User: My target is restriction endonuclease subunit S from Mycobacteriaceae, possibly just one domain of it, and my starting design is a 76-residue minibinder.

Target: MGKLKLFRGKVISKLDIAASPGAYPIYSSSVHNHGLFGTYGRYMFDEELITWSVDGGGHFFYRPRHKFSVTNVCGYMRVLSNSISVPFLAYQLQALHSQLHFDYTLKAHPSVIRGAYHVRLPAIGEQQAIATALGDIDTEIGALKTRLLKACAIKAGMMQQLLTGRTRLPVEAAS

Starting design: MKKAKLIKVDEDLNPLGFIYNAKSVSYDEKTGKAKIIYEDGDEDFLDSSDGGIKKKDGKLYLLYDIDAYLEVEFLN

Predicted complex (target, then binder):
């Protein structure tokens, strides 16, 4: 219970971003690009955390240690126990999220998260093994997505060439 | 401090189709500061000096995300 601390980030405006250009990530409620909205020259954290989307569904993301900020529509969870694997917990929370049929009209403030999610924590060694196995699968999924995008780009290039008349297929008669 | 609907809008102030309820919204025009208290008791603080507050056509807009605002519709 007291091992997990839940908070929301702070309001960050376009004026704030323009005043401090830089490369430190800003995470918000977007589900695109793992919640990455943009970058600027300030950071709130340099630590391992879990973040979640406050607006638009409560998706959970694992954040390894790095310098970043989160907005007021992005929650963050600090894990205060050596018996809890942060990547494992992020996977479990995201799995629980997908089962809850979360109402997108609700804001996922910390109190809502505490009330909706009840985690089960096996021994730390099992947590670490599960996180590694799931991480390996995510790496493979990422590789497959990259291959799909490349194939789609090739198809689009072929369509551009064939539909503009740049390249004509040899038409020898349909067999 | 009054109960309000909060209508999510984009940077051009067009509705995005989400409506939330606020237990109260207050805006102090002298200080340029606003406060939202949500139904669950959580809060947001906005300041006009950093772009967190817009007023247009008699309506109040509070920065919700980097590129979105909440249009405040006070309830009687």

How does the binder sit?

Expert: All the structures and binding outcomes I describe are computed predictions, not measurements. Binder D42 and D44 form salt bridges with target R8, while binder Y20, Y38, D40 and Y64 gather around target K107 and H109. Binder K8 pairs with target D55, and binder E11 with target K14. From a loop, binder I66 rests against target K14, I17, F37 and T71.

User: Is D42→H favourable or unfavourable for binding?

Expert: Unfavourable, by the prediction. On strand 4, D42 pairs with target R8 and lies against target H109. With histidine, the binder cannot be placed reliably, so its contacts are unknown. Losing the negative charge beside that arginine is a plausible cause. The starting sequence remains the working design.

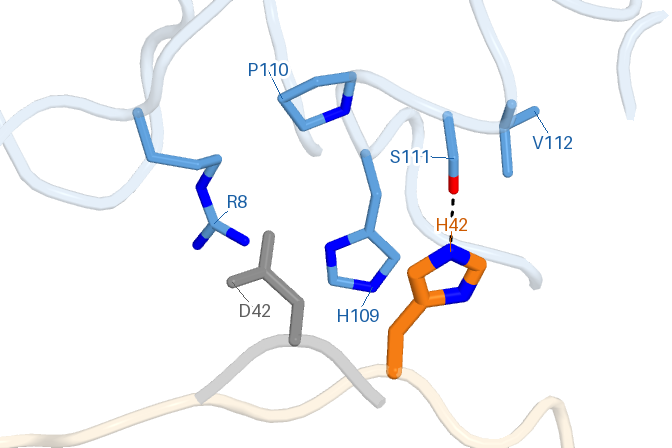
D42→H is shown with the old side chain gray, the new one orange, and target residues including R8 and H109 blue. Throughout, dashed lines are the polar contacts of just the one model drawn; the text counts only contacts that most of the models share.

User: What does D50→Q do to affinity?

Expert: It raises predicted affinity. Loop residue D50 sits near target D16, another negative charge. Glutamine keeps the backbone hydrogen bond to target S13 and adds hydrogen bonds to target D16 and the V11 backbone, although binder L63 loses touch with V11. Turning repulsion into hydrogen bonding probably explains the gain. Q50 joins the working design.

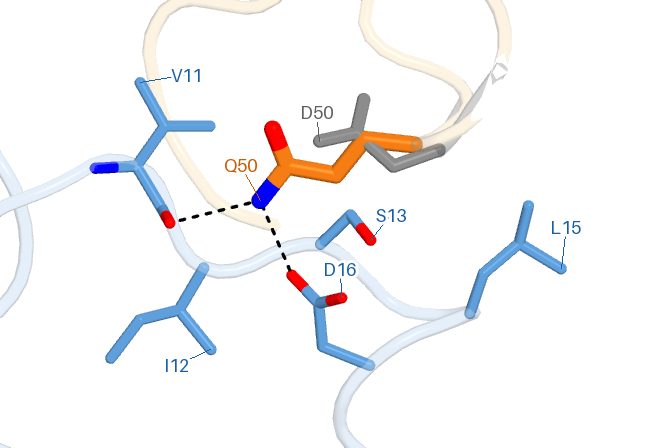
D50→Q is shown with target V11, S13 and D16.

User: Does I66→Q weaken or strengthen binding?

Expert: It weakens modelled binding, so I66 stays. Glutamine still touches target K14 and F37 and hydrogen-bonds to the target I12 backbone, but gives up target I17 and T71. Binder D67 gains a salt bridge to target K14, while hydrogen bonds elsewhere disappear. This largely nonpolar patch seems to prefer a hydrophobic side chain.

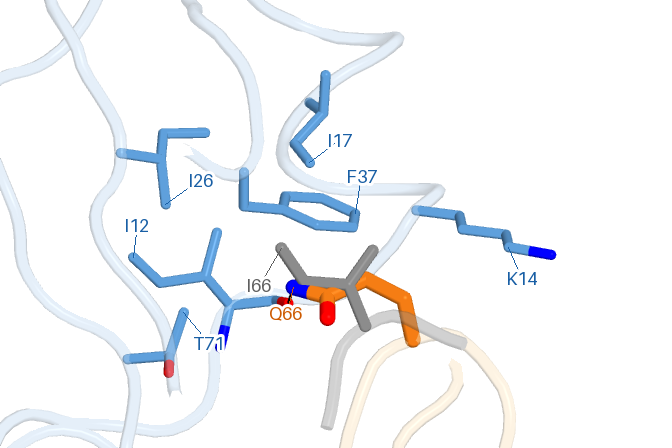
I66→Q is shown with target I12, K14, I17, F37 and T71.

User: After Y38→M and I66→S together, does the binder bind more or less avidly?

Expert: Far less avidly, the prediction suggests, and neither is kept. Y38, on strand 3, normally lies against target K107 and H109, and serine is smaller and more polar than I66. No dependable arrangement emerges for this variant. Both sites may lose packing, but their effects cannot be separated.

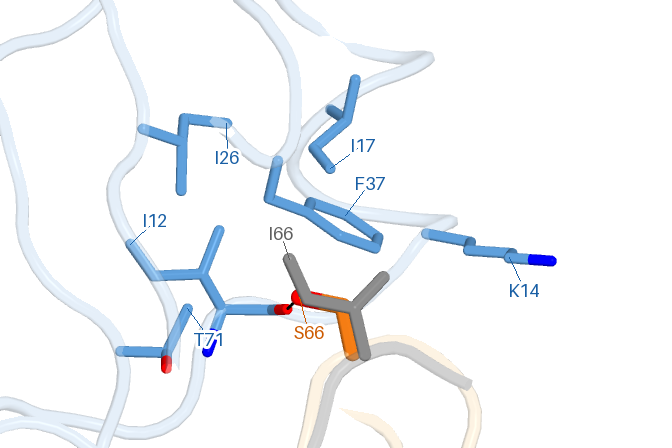
I66→S is shown with target K14, I17, F37 and T71.

User: Is I19→R with K55→I favourable or unfavourable?

Expert: Favourable, as computed, and both enter the working design. Binder position 19, on strand 2, only grazes target T105 with either side chain. Binder position 55, on strand 5, has no lasting target contact before or after. The contacts do not explain the gain or show which substitution matters.

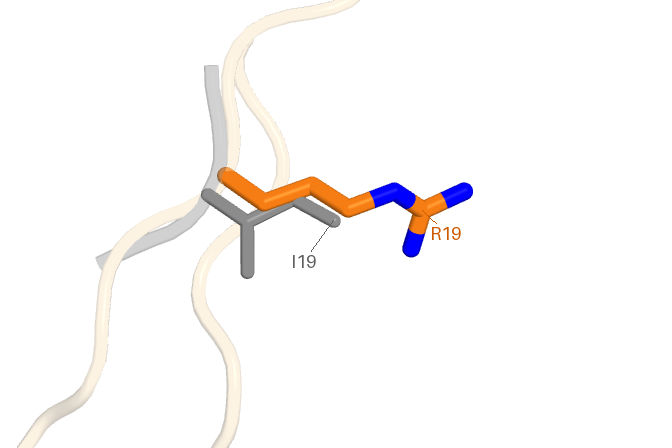
I19→R is shown with no target residue near enough to draw.

User: What do K8→W and D67→E do to affinity?

Expert: They sharply lower predicted affinity and are dropped. On strand 1, tryptophan replaces the salt bridge to target D55 with packing against target D55 and V73. Loop residue D67 only brushes target K14 and F37, whereas the longer glutamate lies against both and forms a salt bridge with K14. Despite other new contacts, binder D40 loses its hydrogen bonds to target H109 and S111. The polar losses may outweigh the gains, though neither substitution can be blamed alone.

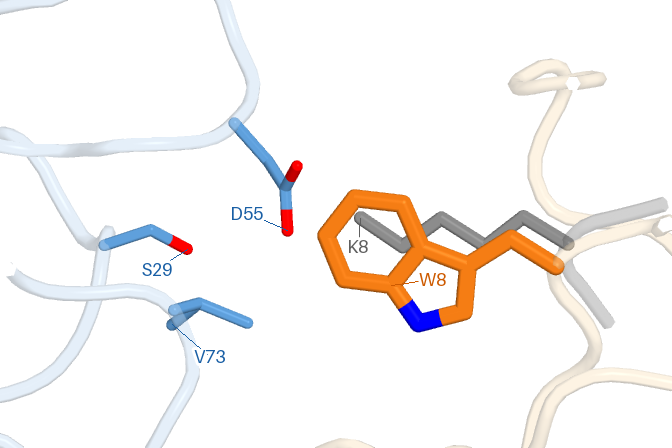
K8→W is shown with target S29, D55 and V73.

User: Do F45→L and L63→Y weaken or strengthen binding?

Expert: They are predicted to weaken it, so neither is kept. Position 45, on strand 4, hardly reaches target V11 either way. On strand 6, L63 touches target S13, while tyrosine also reaches target V11, I12 and N72 and hydrogen-bonds to the I12 backbone. However, binder L46 and Q50 lose contacts. The larger ring may crowd its neighbours, but this variant does not isolate it.

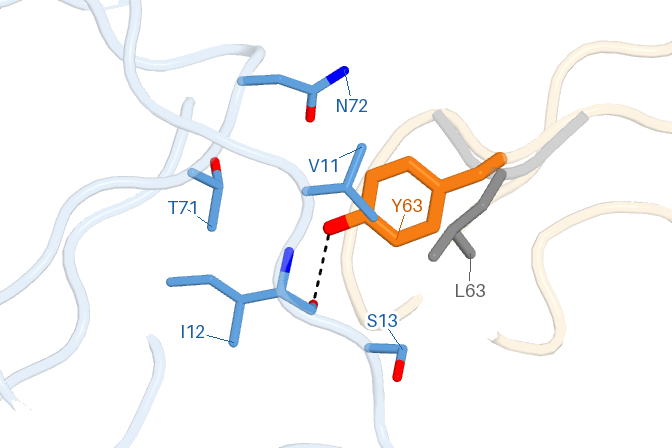
L63→Y is shown with target V11, I12, S13 and N72.

User: After L63→I alone, is binding more or less avid?

Expert: Less avid in the prediction, so L63 stays. Isoleucine keeps the contact with target S13 and adds target V11. Meanwhile, binder L46 loses V11, and binder D40 and Y64 lose hydrogen bonds to target S111 and N72, respectively. Since both side chains are hydrophobic, shape probably matters here.

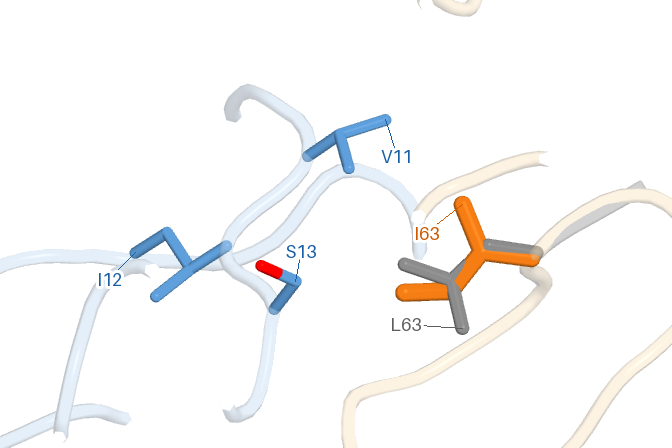
L63→I is shown with target V11, I12 and S13.

User: Is I66→E favourable or unfavourable?

Expert: Strongly unfavourable, as modelled, and I66 is retained. Where isoleucine fits against target K14, I17, F37 and T71, glutamate yields no trustworthy placement of the binder. Burying a charge in that patch is probably costly, even with a lysine nearby.

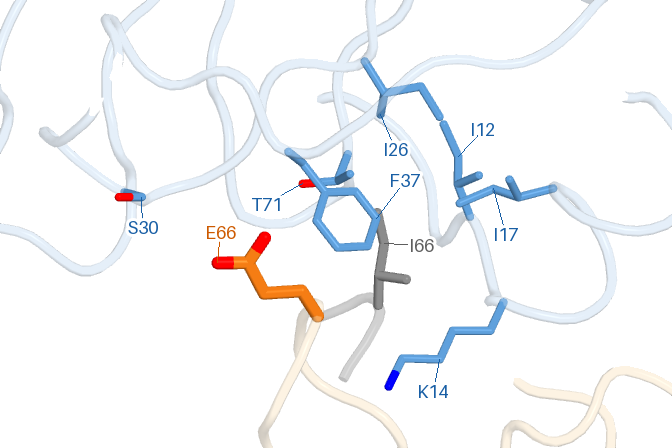
I66→E is shown with target K14, I17, F37 and T71.

User: What does Y64→D do to affinity?

Expert: It greatly raises predicted affinity, and D64 joins the working design. On strand 6, tyrosine lies against target D55, V73 and K107, hydrogen-bonding to D55, K107 and, through the backbone, target N72. Aspartate trades these for a salt bridge with K107. Binder Y20 also gains contact with target L106, while binder D40 loses its bond to target S111. The new charge pair seemingly outweighs both the losses and the repulsion from nearby D55.

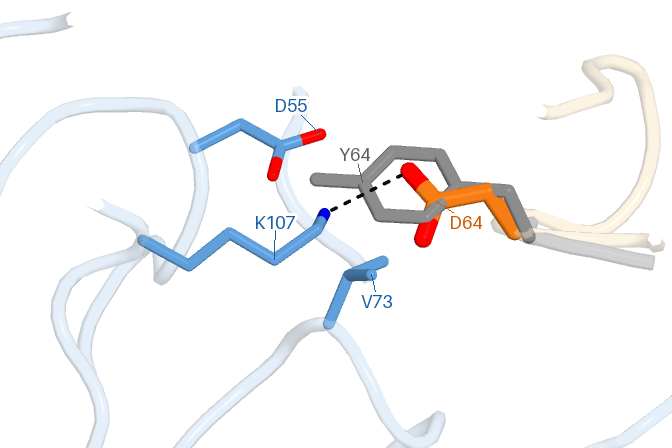
Y64→D is shown with target D55, V73 and K107.

User: Does D65→L weaken or strengthen binding?

Expert: It weakens computed binding greatly, so D65 stays. Both side chains touch target V73 from strand 6, but only aspartate hydrogen-bonds to target S28. Binder Q50 also loses its bond to the target V11 backbone. New contacts from binder L63 and D64 apparently cannot make up for these polar interactions.

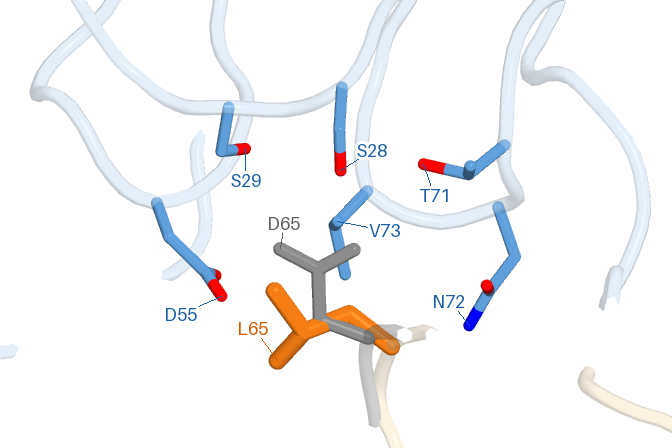
D65→L is shown with target S28, N72 and V73.

User: After L46→I, does the binder bind more or less avidly?

Expert: Apparently neither; predicted binding is about the same. L46, on strand 4, rests against target V11, whereas isoleucine makes no persistent target contact. That packing seems to contribute little. The working design keeps L46.

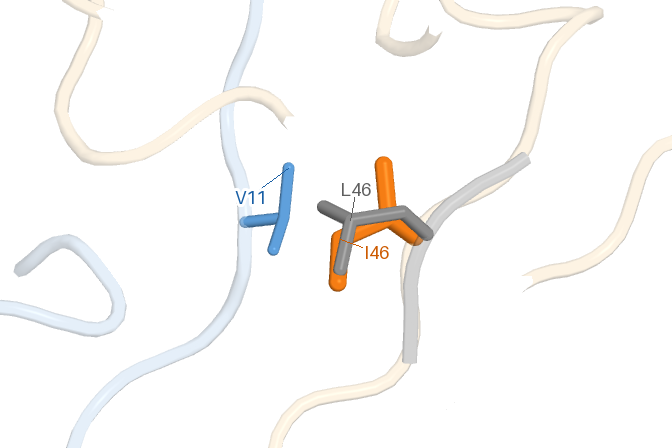
L46→I is shown with target V11.

User: Is D42→R favourable or unfavourable?

Expert: It is predicted to be very unfavourable, so D42 stays. Arginine still touches target H109 but loses the salt bridge to target R8. Binder D44 and Q50 also lose hydrogen bonds, despite new packing elsewhere. Together with the histidine variant, this suggests that the position needs its negative charge.

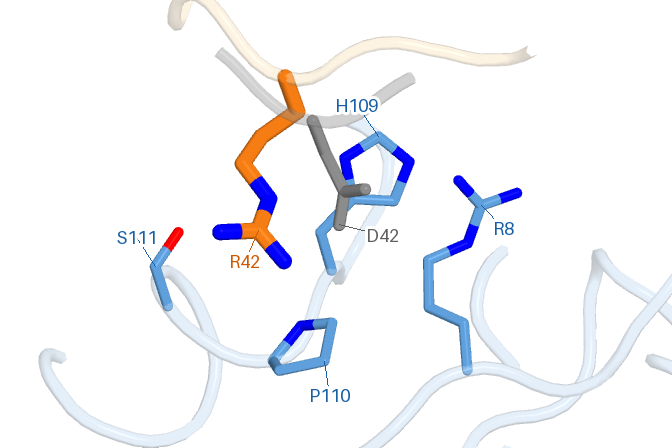
D42→R is shown with target R8 and H109.

User: What does K8→R do to affinity?

Expert: Nothing meaningful; expected affinity holds steady. Arginine preserves the salt bridge to target D55, which is probably what counts. The close approach to positively charged target K107 disappears, and binder Q50 takes over from L46 in packing against target V11. K8 stays.

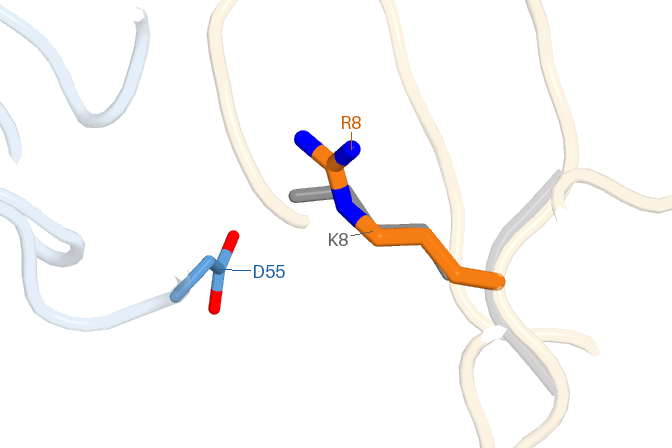
K8→R is shown with target D55.

User: Do Y38→M and L63→Y together weaken or strengthen binding?

Expert: They weaken predicted binding severely, and neither is kept. In the working design, Y38 contacts target K107 and H109, and L63 contacts target S13. The variant's position is too uncertain to read new contacts. Each substitution also appears in another unfavourable pair, but neither is tested alone.

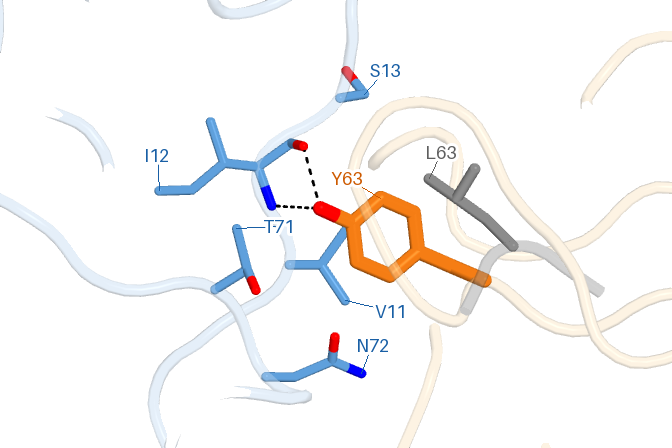
L63→Y is shown with target V11, I12, S13 and N72.

User: Which design is best overall?

Expert: The one carrying I19→R, D50→Q, K55→I and Y64→D. It is predicted to bind far better than the start, with a confidently modelled interface.

Final design: MKKAKLIKVDEDLNPLGFRYNAKSVSYDEKTGKAKIIYEDGDEDFLDSSQGGIKIKDGKLYLLDDIDAYLEVEFLN

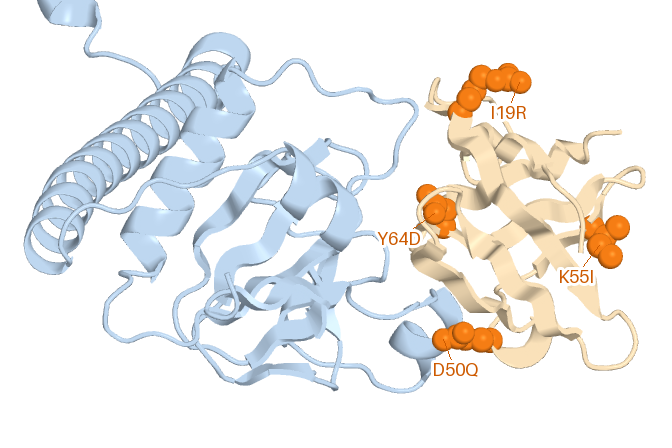
The final complex is shown with the target pale blue, the binder pale orange, and side chains that differ from the start as orange spheres.

User: What does this target want from a binder?

Expert: The predictions favour matched charges: aspartate at binder 42 and 64, facing target R8 and K107, and lysine or arginine at binder 8, facing target D55. They also favour neutral, hydrogen-bonding Q50 beside target D16, polar D65 beside target S28, hydrophobic I66 against target I17 and F37, and leucine over isoleucine at binder 63. Aromatic Y38 looks worth keeping, as do R19 and I55, though the evidence for these binder residues comes only from paired substitutions.

The predictions argue against histidine or arginine at binder 42, an acid at 50, leucine at 65, and polar or charged side chains at 66. Extra packing is not expected to help much if it costs a well-placed salt bridge.